Nanobody substitutions against a Planctomycetota Fe-S oxidoreductase

A methionine sits among the small alanines and glycines of one helix in our target, an Fe-S oxidoreductase from Planctomycetota. The site also takes in a highly charged helix and loops bearing leucines. All structures and outcomes here are computed predictions, untested by experiment.

Target sequence: MVGGCEESKRIRRKELRKVAEIYDWIDQQLASHGNLAGQCDACGRCCDFDTYDHRLYVTGPELMYLAAGLNVEKLRPMPSGRCPYNIDGKCSVYEYRFAGCRIFCCKGDVDFQSRLSEAVLKKLKSLCTELGIPYLYRDLASALNELSIG

Starting nanobody: DVQLVESGGGLVQPGGSLRLSCAASGFTFRLAGMGWFRQAPGKEREFIGAILAVYGSTYYAVSEKGRFTISRDNSKNTLYLQMNSLRPEDTAVYYCAAAKRELIDFDEAEDYDYWGQGTLVTVSS

Predicted complex (target, then binder):
Amino acid sequence: MVGGCEESKRIRRKELRKVAEIYDWIDQQLASHGNLAGQCDACGRCCDFDTYDHRLYVTGPELMYLAAGLNVEKLRPMPSGRCPYNIDGKCSVYEYRFAGCRIFCCKGDVDFQSRLSEAVLKKLKSLCTELGIPYLYRDLASALNELSIG
Amino acid sequence: DVQLVESGGGLVQPGGSLRLSCAASGFTFRLAGMGWFRQAPGKEREFIGAILAVYGSTYYAVSEKGRFTISRDNSKNTLYLQMNSLRPEDTAVYYCAAAKRELIDFDEAEDYDYWGQGTLVTVSS
Repeated sequence: MVGGCEESKRIRRKELRKVAEIYDWIDQQLASHGNLAGQCDACGRCCDFDTYDHRLYVTGPELMYLAAGLNVEKLRPMPSGRCPYNIDGKCSVYEYRFAGCRIFCCKGDVDFQSRLSEAVLKKLKSLCTELGIPYLYRDLASALNELSIG
Repeated sequence: DVQLVESGGGLVQPGGSLRLSCAASGFTFRLAGMGWFRQAPGKEREFIGAILAVYGSTYYAVSEKGRFTISRDNSKNTLYLQMNSLRPEDTAVYYCAAAKRELIDFDEAEDYDYWGQGTLVTVSS
């Protein structure tokens, strides 16, 4: 199989651009449905997955967006059920938040959030199919602890 | 502080094989994209291949396809370059490099922020 370096670089740049577009689309949906989206108090409690009894699942493109945006010295493994980027109750990687982190609000409408999450995952899966890249849907701890599976 | 130390260079006859190692410290090795470059005397630095962090994908310069293999051992914080069917043209100083962020322009030296001191490989009769 002949895959040139230039084509591979184009695919990665397109991947990052499309992830940014999906994140912008999420922001537009939240703004258009403010009464259903909820108002976040920025308390940071939802980043403690044990306390909220749930797991954050992420995809390859979301991880790529984070890894392309952060210095490698700031990337952290996740040894517990708490997000390693929750520093003093605030997200230290706010600009690169995963889709689930952008959508979830404890005060928001559950059905709205569920429908929005499903739509976003469909967009991310279509992105992966279009570009021929791995979807890699897995829980955050697995994703952060196993970024390089080679 | 980040350190990359290459080893395993030496003299080898044409057609031979050699395995280079790059010992890494000062960063989370399994989360870093890394690459190999080489520079022969009087020549420009040349991309050999790279391994990405997120997808674990490897990429190689077209001229090196099939002869060289990049791998990593996260338990030893070590990157490897296996070189087979070596030719006199492969004579160069070989450099290990790591990027501050996930690799985008993985064949461009400017995408890499940390460099080793290099290890000399000489292919000669």

Numbering runs sequentially along each chain, with no antibody scheme. Substituted residues always belong to the nanobody, and each round is compared with the template, the best design so far.

Round 1. Leu52 rests against target Arg12, while Arg101 lies along target Ala68 to Leu70, hydrogen-bonding to the Gly69 backbone. Would Leu52→Arg + Arg101→Ile bind better or worse than the template?

Prediction: Far worse, with no reliable placement. Repulsion between the new arginine and target Arg12 is plausible, but either substitution could be responsible.

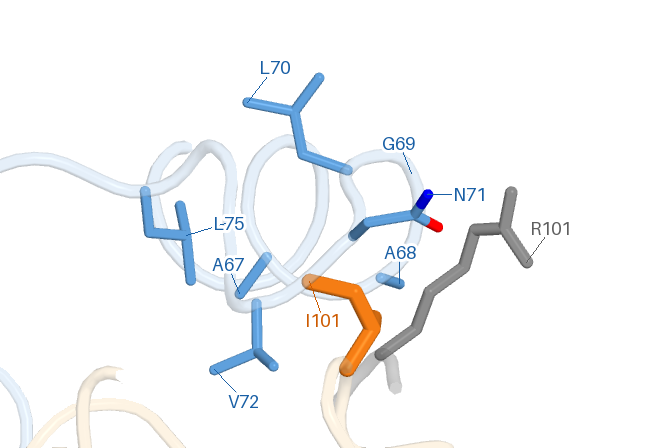
Arg101→Ile overlaid on the template's pose, with the old side chain gray, the new one orange and target residues, including Ala68 to Leu70, blue. Each close-up shows one of several predicted models, with close polar atoms joined by dashes; only those that persist from model to model count as bonds in the text.

Round 2. Arg30 hydrogen-bonds to the backbone of target Asn145, and Leu103 grazes target Met64. Does Arg30→Tyr + Leu103→Pro leave binding unchanged?

Prediction: No, binding goes up, and both enter the template. Tyr30 bonds to the target's Leu144 backbone and lies against Asn145 and Leu147, while Pro103 only brushes target Arg12. Ring packing may help, as may a stiffer CDR3 loop.

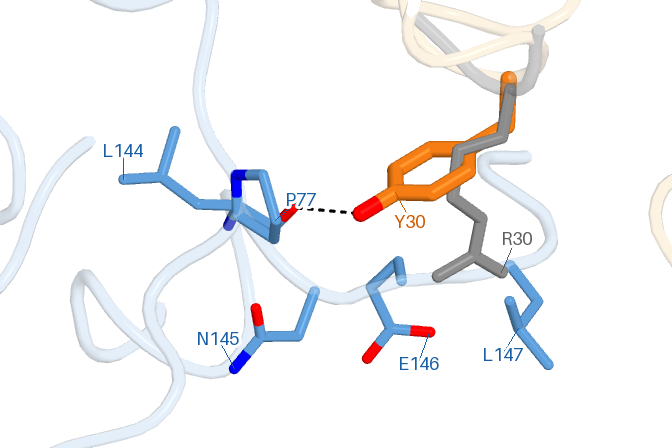
Arg30→Tyr beside target Leu144, Asn145 and Leu147.

Round 3. Val54 contacts target Leu63 and Met64, and Phe106 covers target Cys5, Ser8, Lys9 and Arg12. True or false: Val54→Met + Phe106→Arg binds about as well as the template?

Prediction: False; it binds far worse and finds no convincing position. Methionine may crowd the helix, or arginine may be repelled by target Lys9 and Arg12.

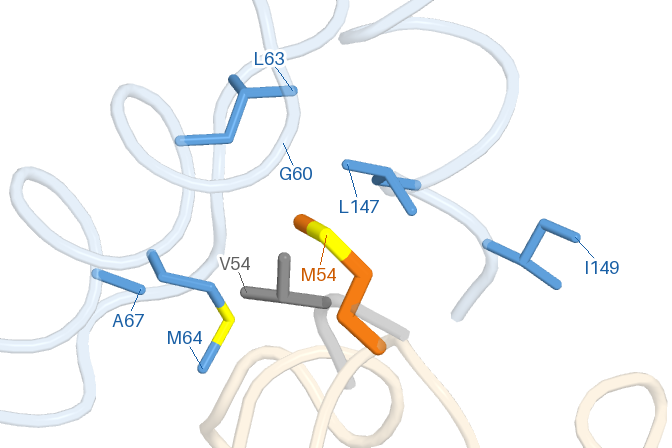
Val54→Met beside target Leu63 and Met64.

Round 4. Gly56 has no lasting contact, while Asp105 touches target Lys9 and forms a salt bridge with target Arg13. Could you say whether Gly56→Phe + Asp105→Glu is favourable?

Prediction: No, unfavourable. Phe56 reaches target Leu147, and Glu105 pairs with both target Lys9 and Arg13, so the contacts do not explain the loss.

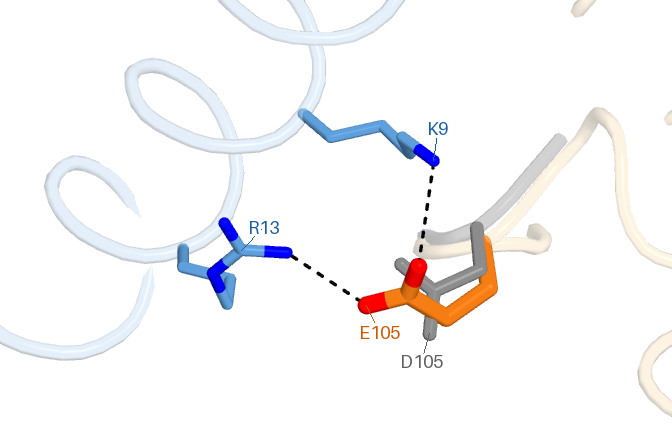
Asp105→Glu with target Lys9 and Arg13.

Round 5. Lys100 touches target Asn71 and shares a backbone hydrogen bond with target Val72; Pro103 skims target Arg12. Would Lys100→Thr + Pro103→Tyr bind better or worse?

Prediction: Far worse, without a dependable binding arrangement. Adding a branched residue and removing proline's constraint may reshape CDR3.

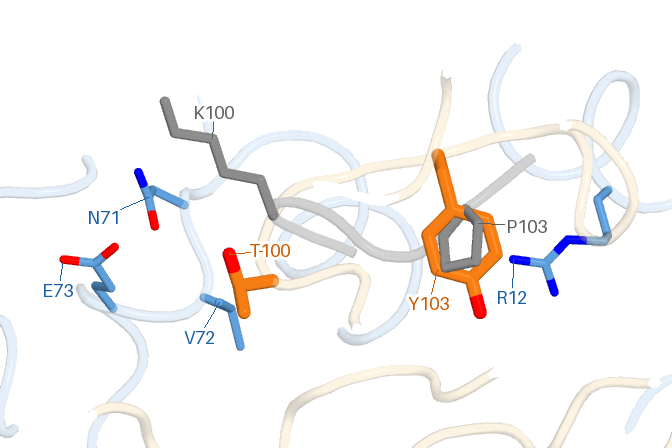
Lys100→Thr + Pro103→Tyr overlaid on the template's pose, near target Arg12, Asn71 and Val72.

Round 6. Tyr55 nestles against the target's Glu15, Gly60, Pro134 and Leu136, hydrogen-bonding to Glu15 and the Gly60 backbone. Does Tyr55→Phe leave binding unchanged?

Prediction: No, binding goes down. The ring still meets target Gly60 and Leu136, but both hydrogen bonds vanish. Since only the hydroxyl is removed, those bonds probably matter.

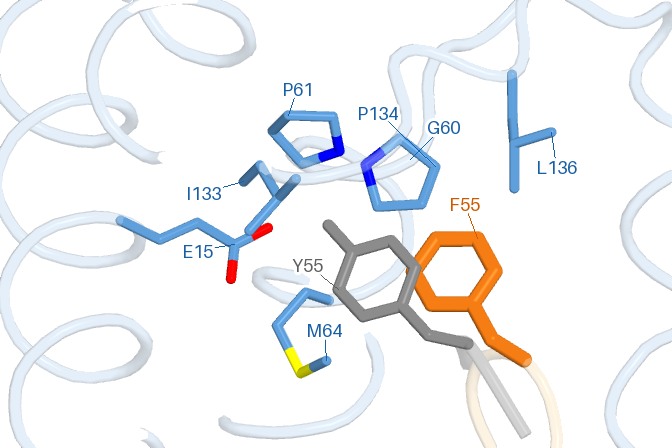
Tyr55→Phe among target Glu15, Gly60 and Leu136.

Round 7. Ile104 leans on target Arg13 and Leu16. True or false: the Ile104→Glu variant and the template bind about equally?

Prediction: False; the variant binds worse. Glu104 gains a salt bridge to target Arg13 but leaves target Leu16. The charge pair apparently cannot repay the lost hydrophobic packing.

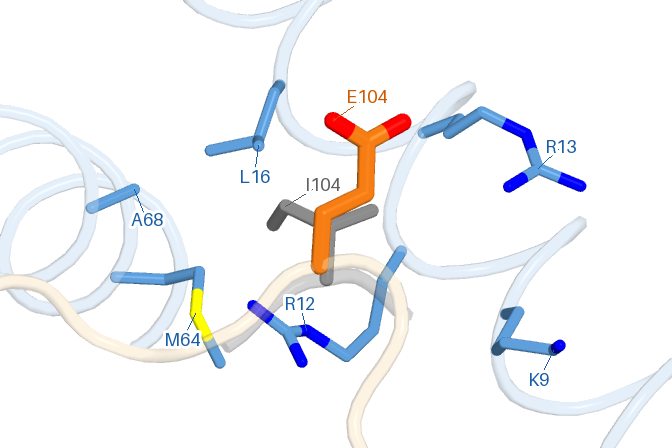
Ile104→Glu beside target Arg13 and Leu16.

Round 8. Tyr30 bonds to the target's Leu144 backbone and contacts Asn145 and Leu147; Arg101 follows target Ala68 to Leu70. Is Tyr30→Phe + Arg101→Val a favourable change?

Prediction: Neutral, so the template stays. Phe30 loses the hydrogen bond and scarcely reaches target Asn145, while Val101 makes backbone bonds with target Ala67 and Leu70 and touches target Leu75. A loss and a gain may cancel.

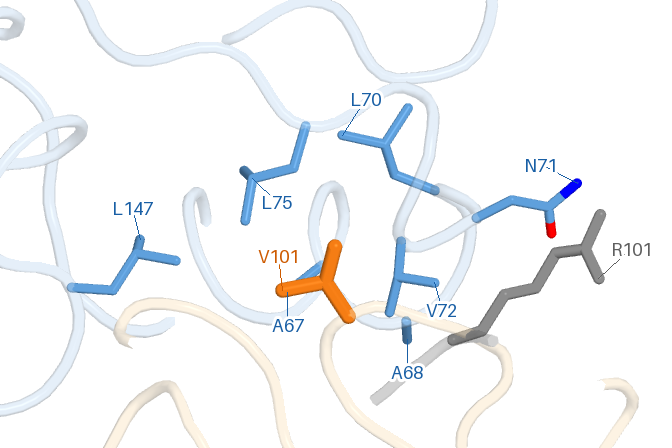
Arg101→Val with target Ala67, Leu70 and Leu75.

Round 9. Tyr55 links target Glu15 and the backbone of target Gly60. Would Tyr55→Ile bind better or worse?

Prediction: Far worse, and no trustworthy complex emerges. Isoleucine lacks both hydroxyl and ring, and its larger penalty than phenylalanine's suggests that the ring contributes too.

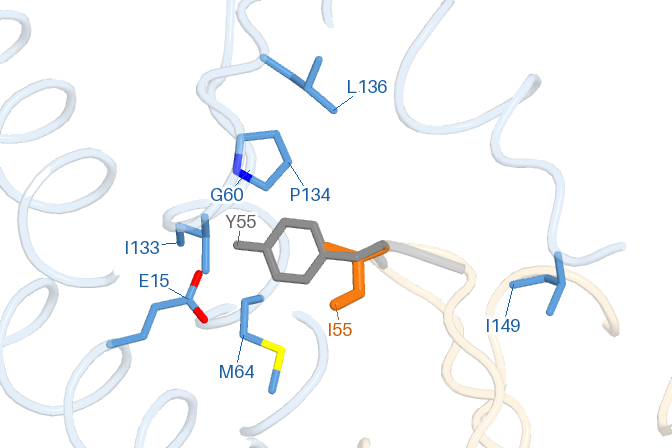
Tyr55→Ile among target Glu15, Gly60 and Met64.

Round 10. Tyr30 engages target Leu144, Asn145 and Leu147, and Lys100 meets target Asn71 and Val72. Does Tyr30→Arg + Lys100→Glu leave binding unchanged?

Prediction: No, binding falls. Glu100 keeps the lysine's contacts, whereas Arg30 makes only glancing ones. That points toward the lost tyrosine, though this pair cannot prove it.

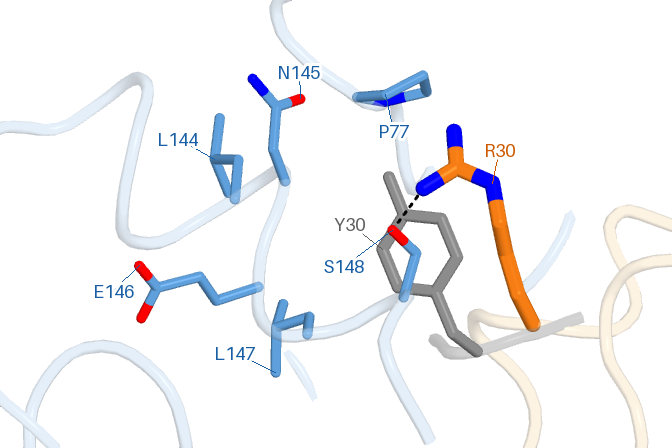
Tyr30→Arg near target Pro77, Leu144 and Leu147.

Round 11. Leu52 touches target Arg12, and Tyr55 bonds to target Glu15 and Gly60. True or false: Leu52→Arg + Tyr55→Phe binds about as well as the template?

Prediction: False; it binds far worse, with its placement unresolved. Phe55 alone costs less, so Arg52 probably adds harm, perhaps through repulsion from target Arg12.

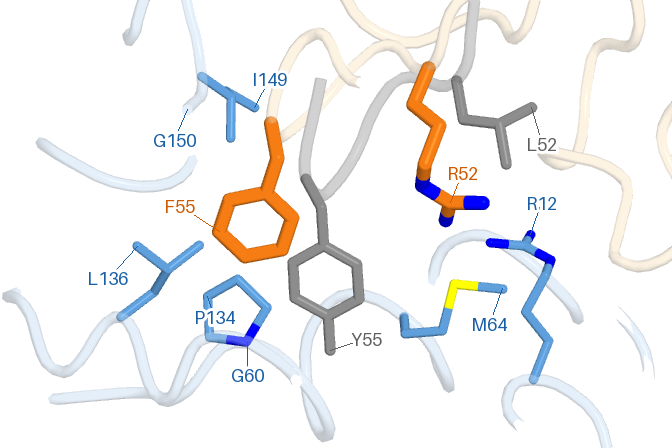
Leu52→Arg + Tyr55→Phe overlaid on the template's pose, near target Arg12, Gly60 and Leu136.

Round 12. Ala53 has no persistent contact with the target. Could you say whether Ala53→Leu is favourable?

Prediction: Yes, favourable, and Leu53 joins the template. It reaches target Leu147, probably covering hydrophobic surface that alanine cannot. Nearby contacts rearrange: nanobody Phe29 gains target Arg76 and Pro77, while nanobody Leu52 leaves target Arg12.

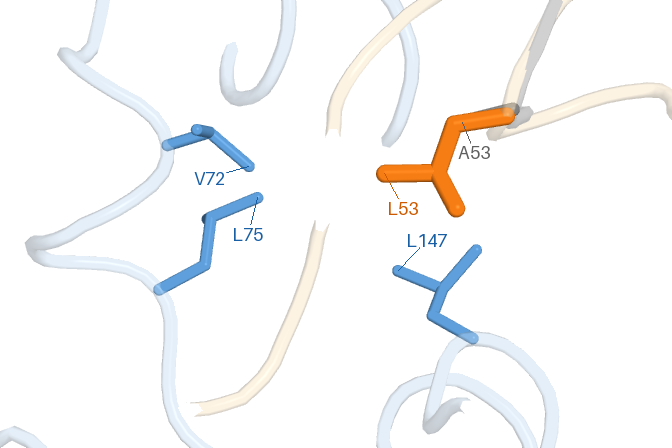
Ala53→Leu with target Val72, Leu75 and Leu147.

Round 13. Phe29 rests on target Arg76 and Pro77, while Thr58 has no regular partner. Would Phe29→Gly + Thr58→Pro bind better or worse?

Prediction: Worse. Gly29 trades that packing for a backbone bond with target Ile149, and Pro58 remains unengaged. The missing ring or strain from proline could be the cost.

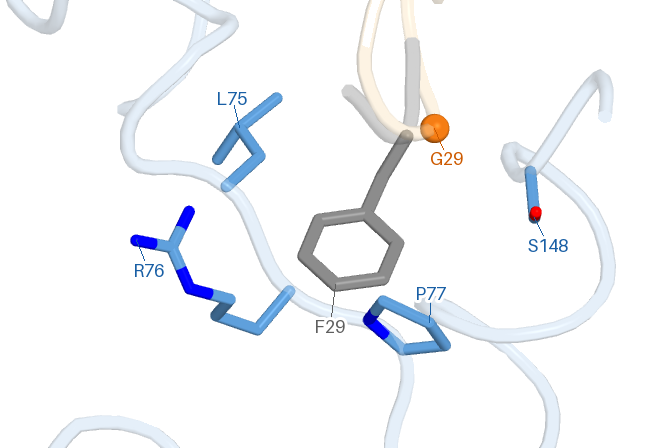
Phe29→Gly near target Arg76 and Pro77.

Round 14. Again Phe29 starts against target Arg76 and Pro77. Does Phe29→His leave binding unchanged?

Prediction: Yes, essentially unchanged, and the template keeps phenylalanine. Histidine touches the same residues, suggesting that a more polar ring serves equally well.

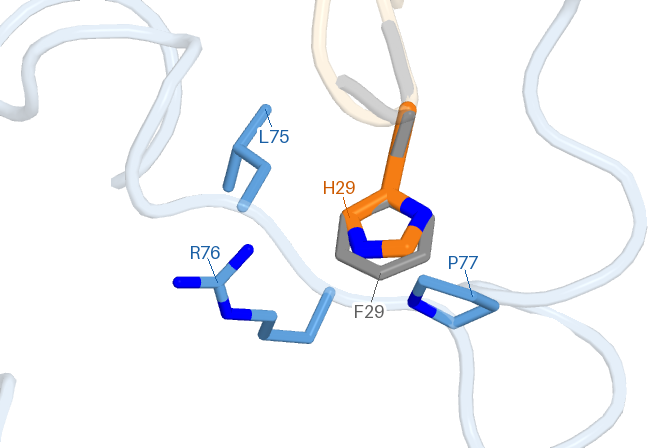
Phe29→His beside target Leu75, Arg76 and Pro77.

Round 15. Lys100 shares a backbone bond with target Val72. Glu102 shares one with target Ala67 and also contacts target Met64 and Ala68. True or false: Lys100→Glu + Glu102→Val binds about as well as the template?

Prediction: False; it binds better, and both are carried forward. Glu100 forms a salt bridge with target Lys74, while Val102 keeps the old contacts with a side chain that seems better suited to this nonpolar patch. Nanobody Tyr30 also gains a backbone bond with target Leu75. Neither substitution is isolated, and Glu100 appears in the losing pair of round 10 too.

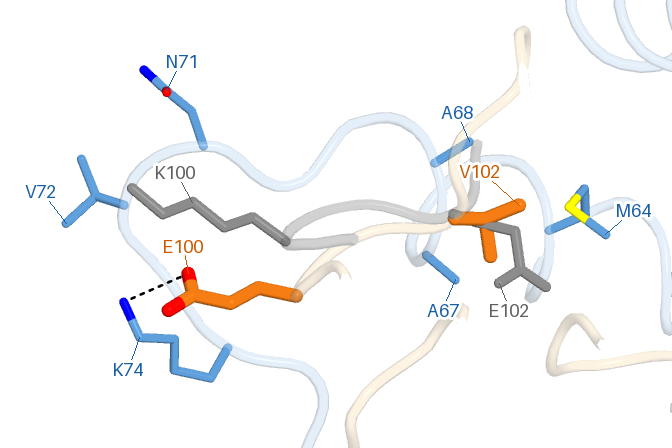
Lys100→Glu + Glu102→Val with target Met64, Ala67, Ala68 and Lys74.

Round 16. Thr28 brushes target Arg76 and Pro77, while Tyr59 lies on target Ser8 and hydrogen-bonds to target Arg12. Is Thr28→Tyr + Tyr59→Ala favourable?

Prediction: No, strongly unfavourable, and the nanobody shifts on the target. Tyr28 merely grazes target Pro77, and Ala59 hardly reaches target Gly4, Cys5 and Ser8. Removing Tyr59 may take away a brace against the charged helix, though the bulkier Tyr28 could contribute.

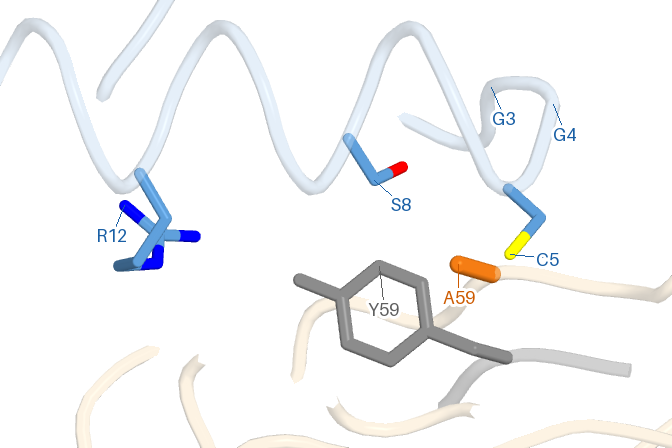
Tyr59→Ala near target Cys5, Ser8 and Arg12.

Round 17. Tyr30 now contacts target Leu75 to Pro77, Leu144 and Leu147. Tyr55 bonds to target Glu15 and Gly60 and touches target Arg12, Met64 and Ile133. Would Tyr30→Arg + Tyr55→Phe bind better or worse?

Prediction: Far worse, with no credible docking. Two separate anchors are probably weakened at once.

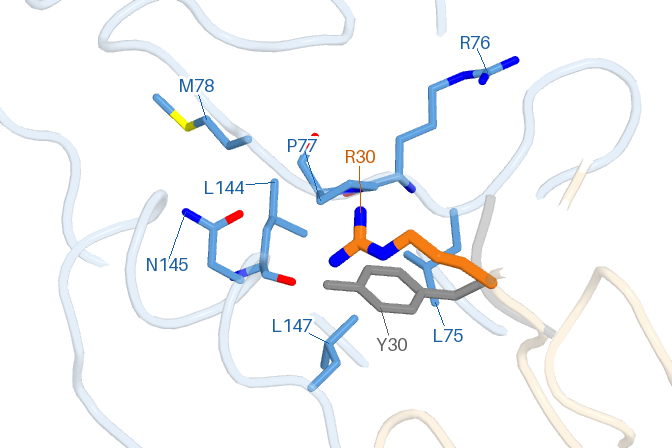
Tyr30→Arg overlaid on the template's pose, near target Leu75, Pro77 and Leu144.

Round 18. The same tyrosines offer their hydroxyls to the target, Tyr30 to Leu144 and Tyr55 to Glu15 and Gly60. Does Tyr30→Ile + Tyr55→Trp leave binding unchanged?

Prediction: No, binding goes down. Ile30 retains the packing and the backbone bond with target Leu75, and Trp55 lies against target Gly60, Met64, Pro134 and Leu136. The hydroxyl bonds are gone, and packing apparently cannot replace them.

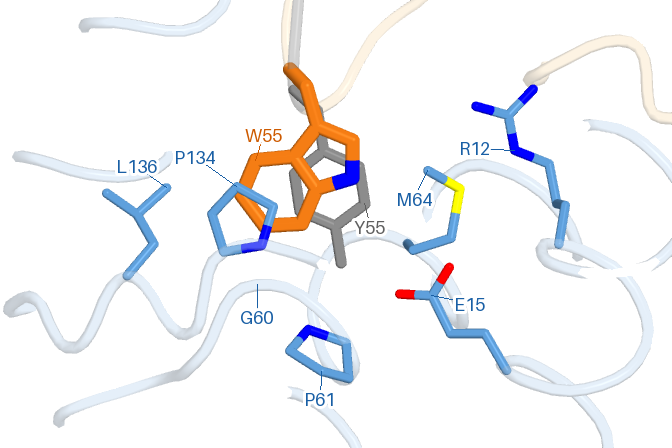
Tyr55→Trp among target Glu15, Gly60, Met64 and Leu136.

The best design is the template from round 15, carrying Arg30→Tyr + Ala53→Leu + Lys100→Glu + Glu102→Val + Leu103→Pro. It is predicted to bind far better than the start, with a confidently modelled interface.

Final sequence: DVQLVESGGGLVQPGGSLRLSCAASGFTFYLAGMGWFRQAPGKEREFIGAILLVYGSTYYAVSEKGRFTISRDNSKNTLYLQMNSLRPEDTAVYYCAAAERVPIDFDEAEDYDYWGQGTLVTVSS

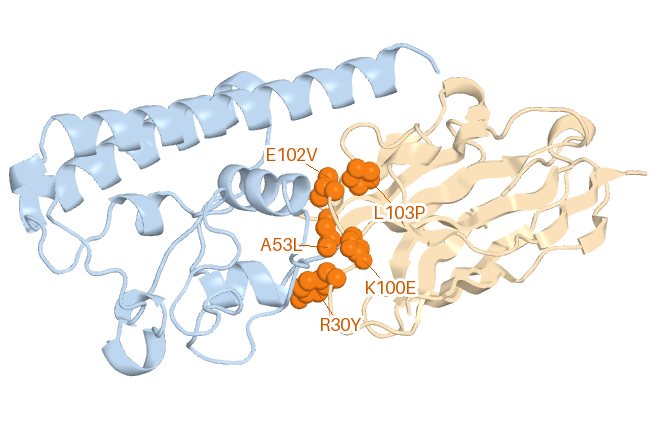
The whole final complex, target pale blue and nanobody pale orange, with side chains that differ from the start as orange spheres.

So what does this target want? Most clearly, the predictions favour tyrosine at nanobody position 55, bonding to target Glu15 and Gly60, leucine at 53 against target Leu147, and a hydrophobic residue at 104 against target Leu16. With less certainty, because the evidence comes from paired substitutions, they favour tyrosines at 30 and 59, glutamate at 100 facing target Lys74, valine at 102 on the Met64 helix, and proline at 103. The best design also keeps its own Val54, Asp105 and Phe106, and position 29 accepts either ring tried.

The predictions disfavour stripping the hydroxyl or ring from position 55, putting glutamate at 104 and, probably, placing arginine at 52 or 106 beside the target's positive charges. An added salt bridge alone is no assurance of a better predicted binder.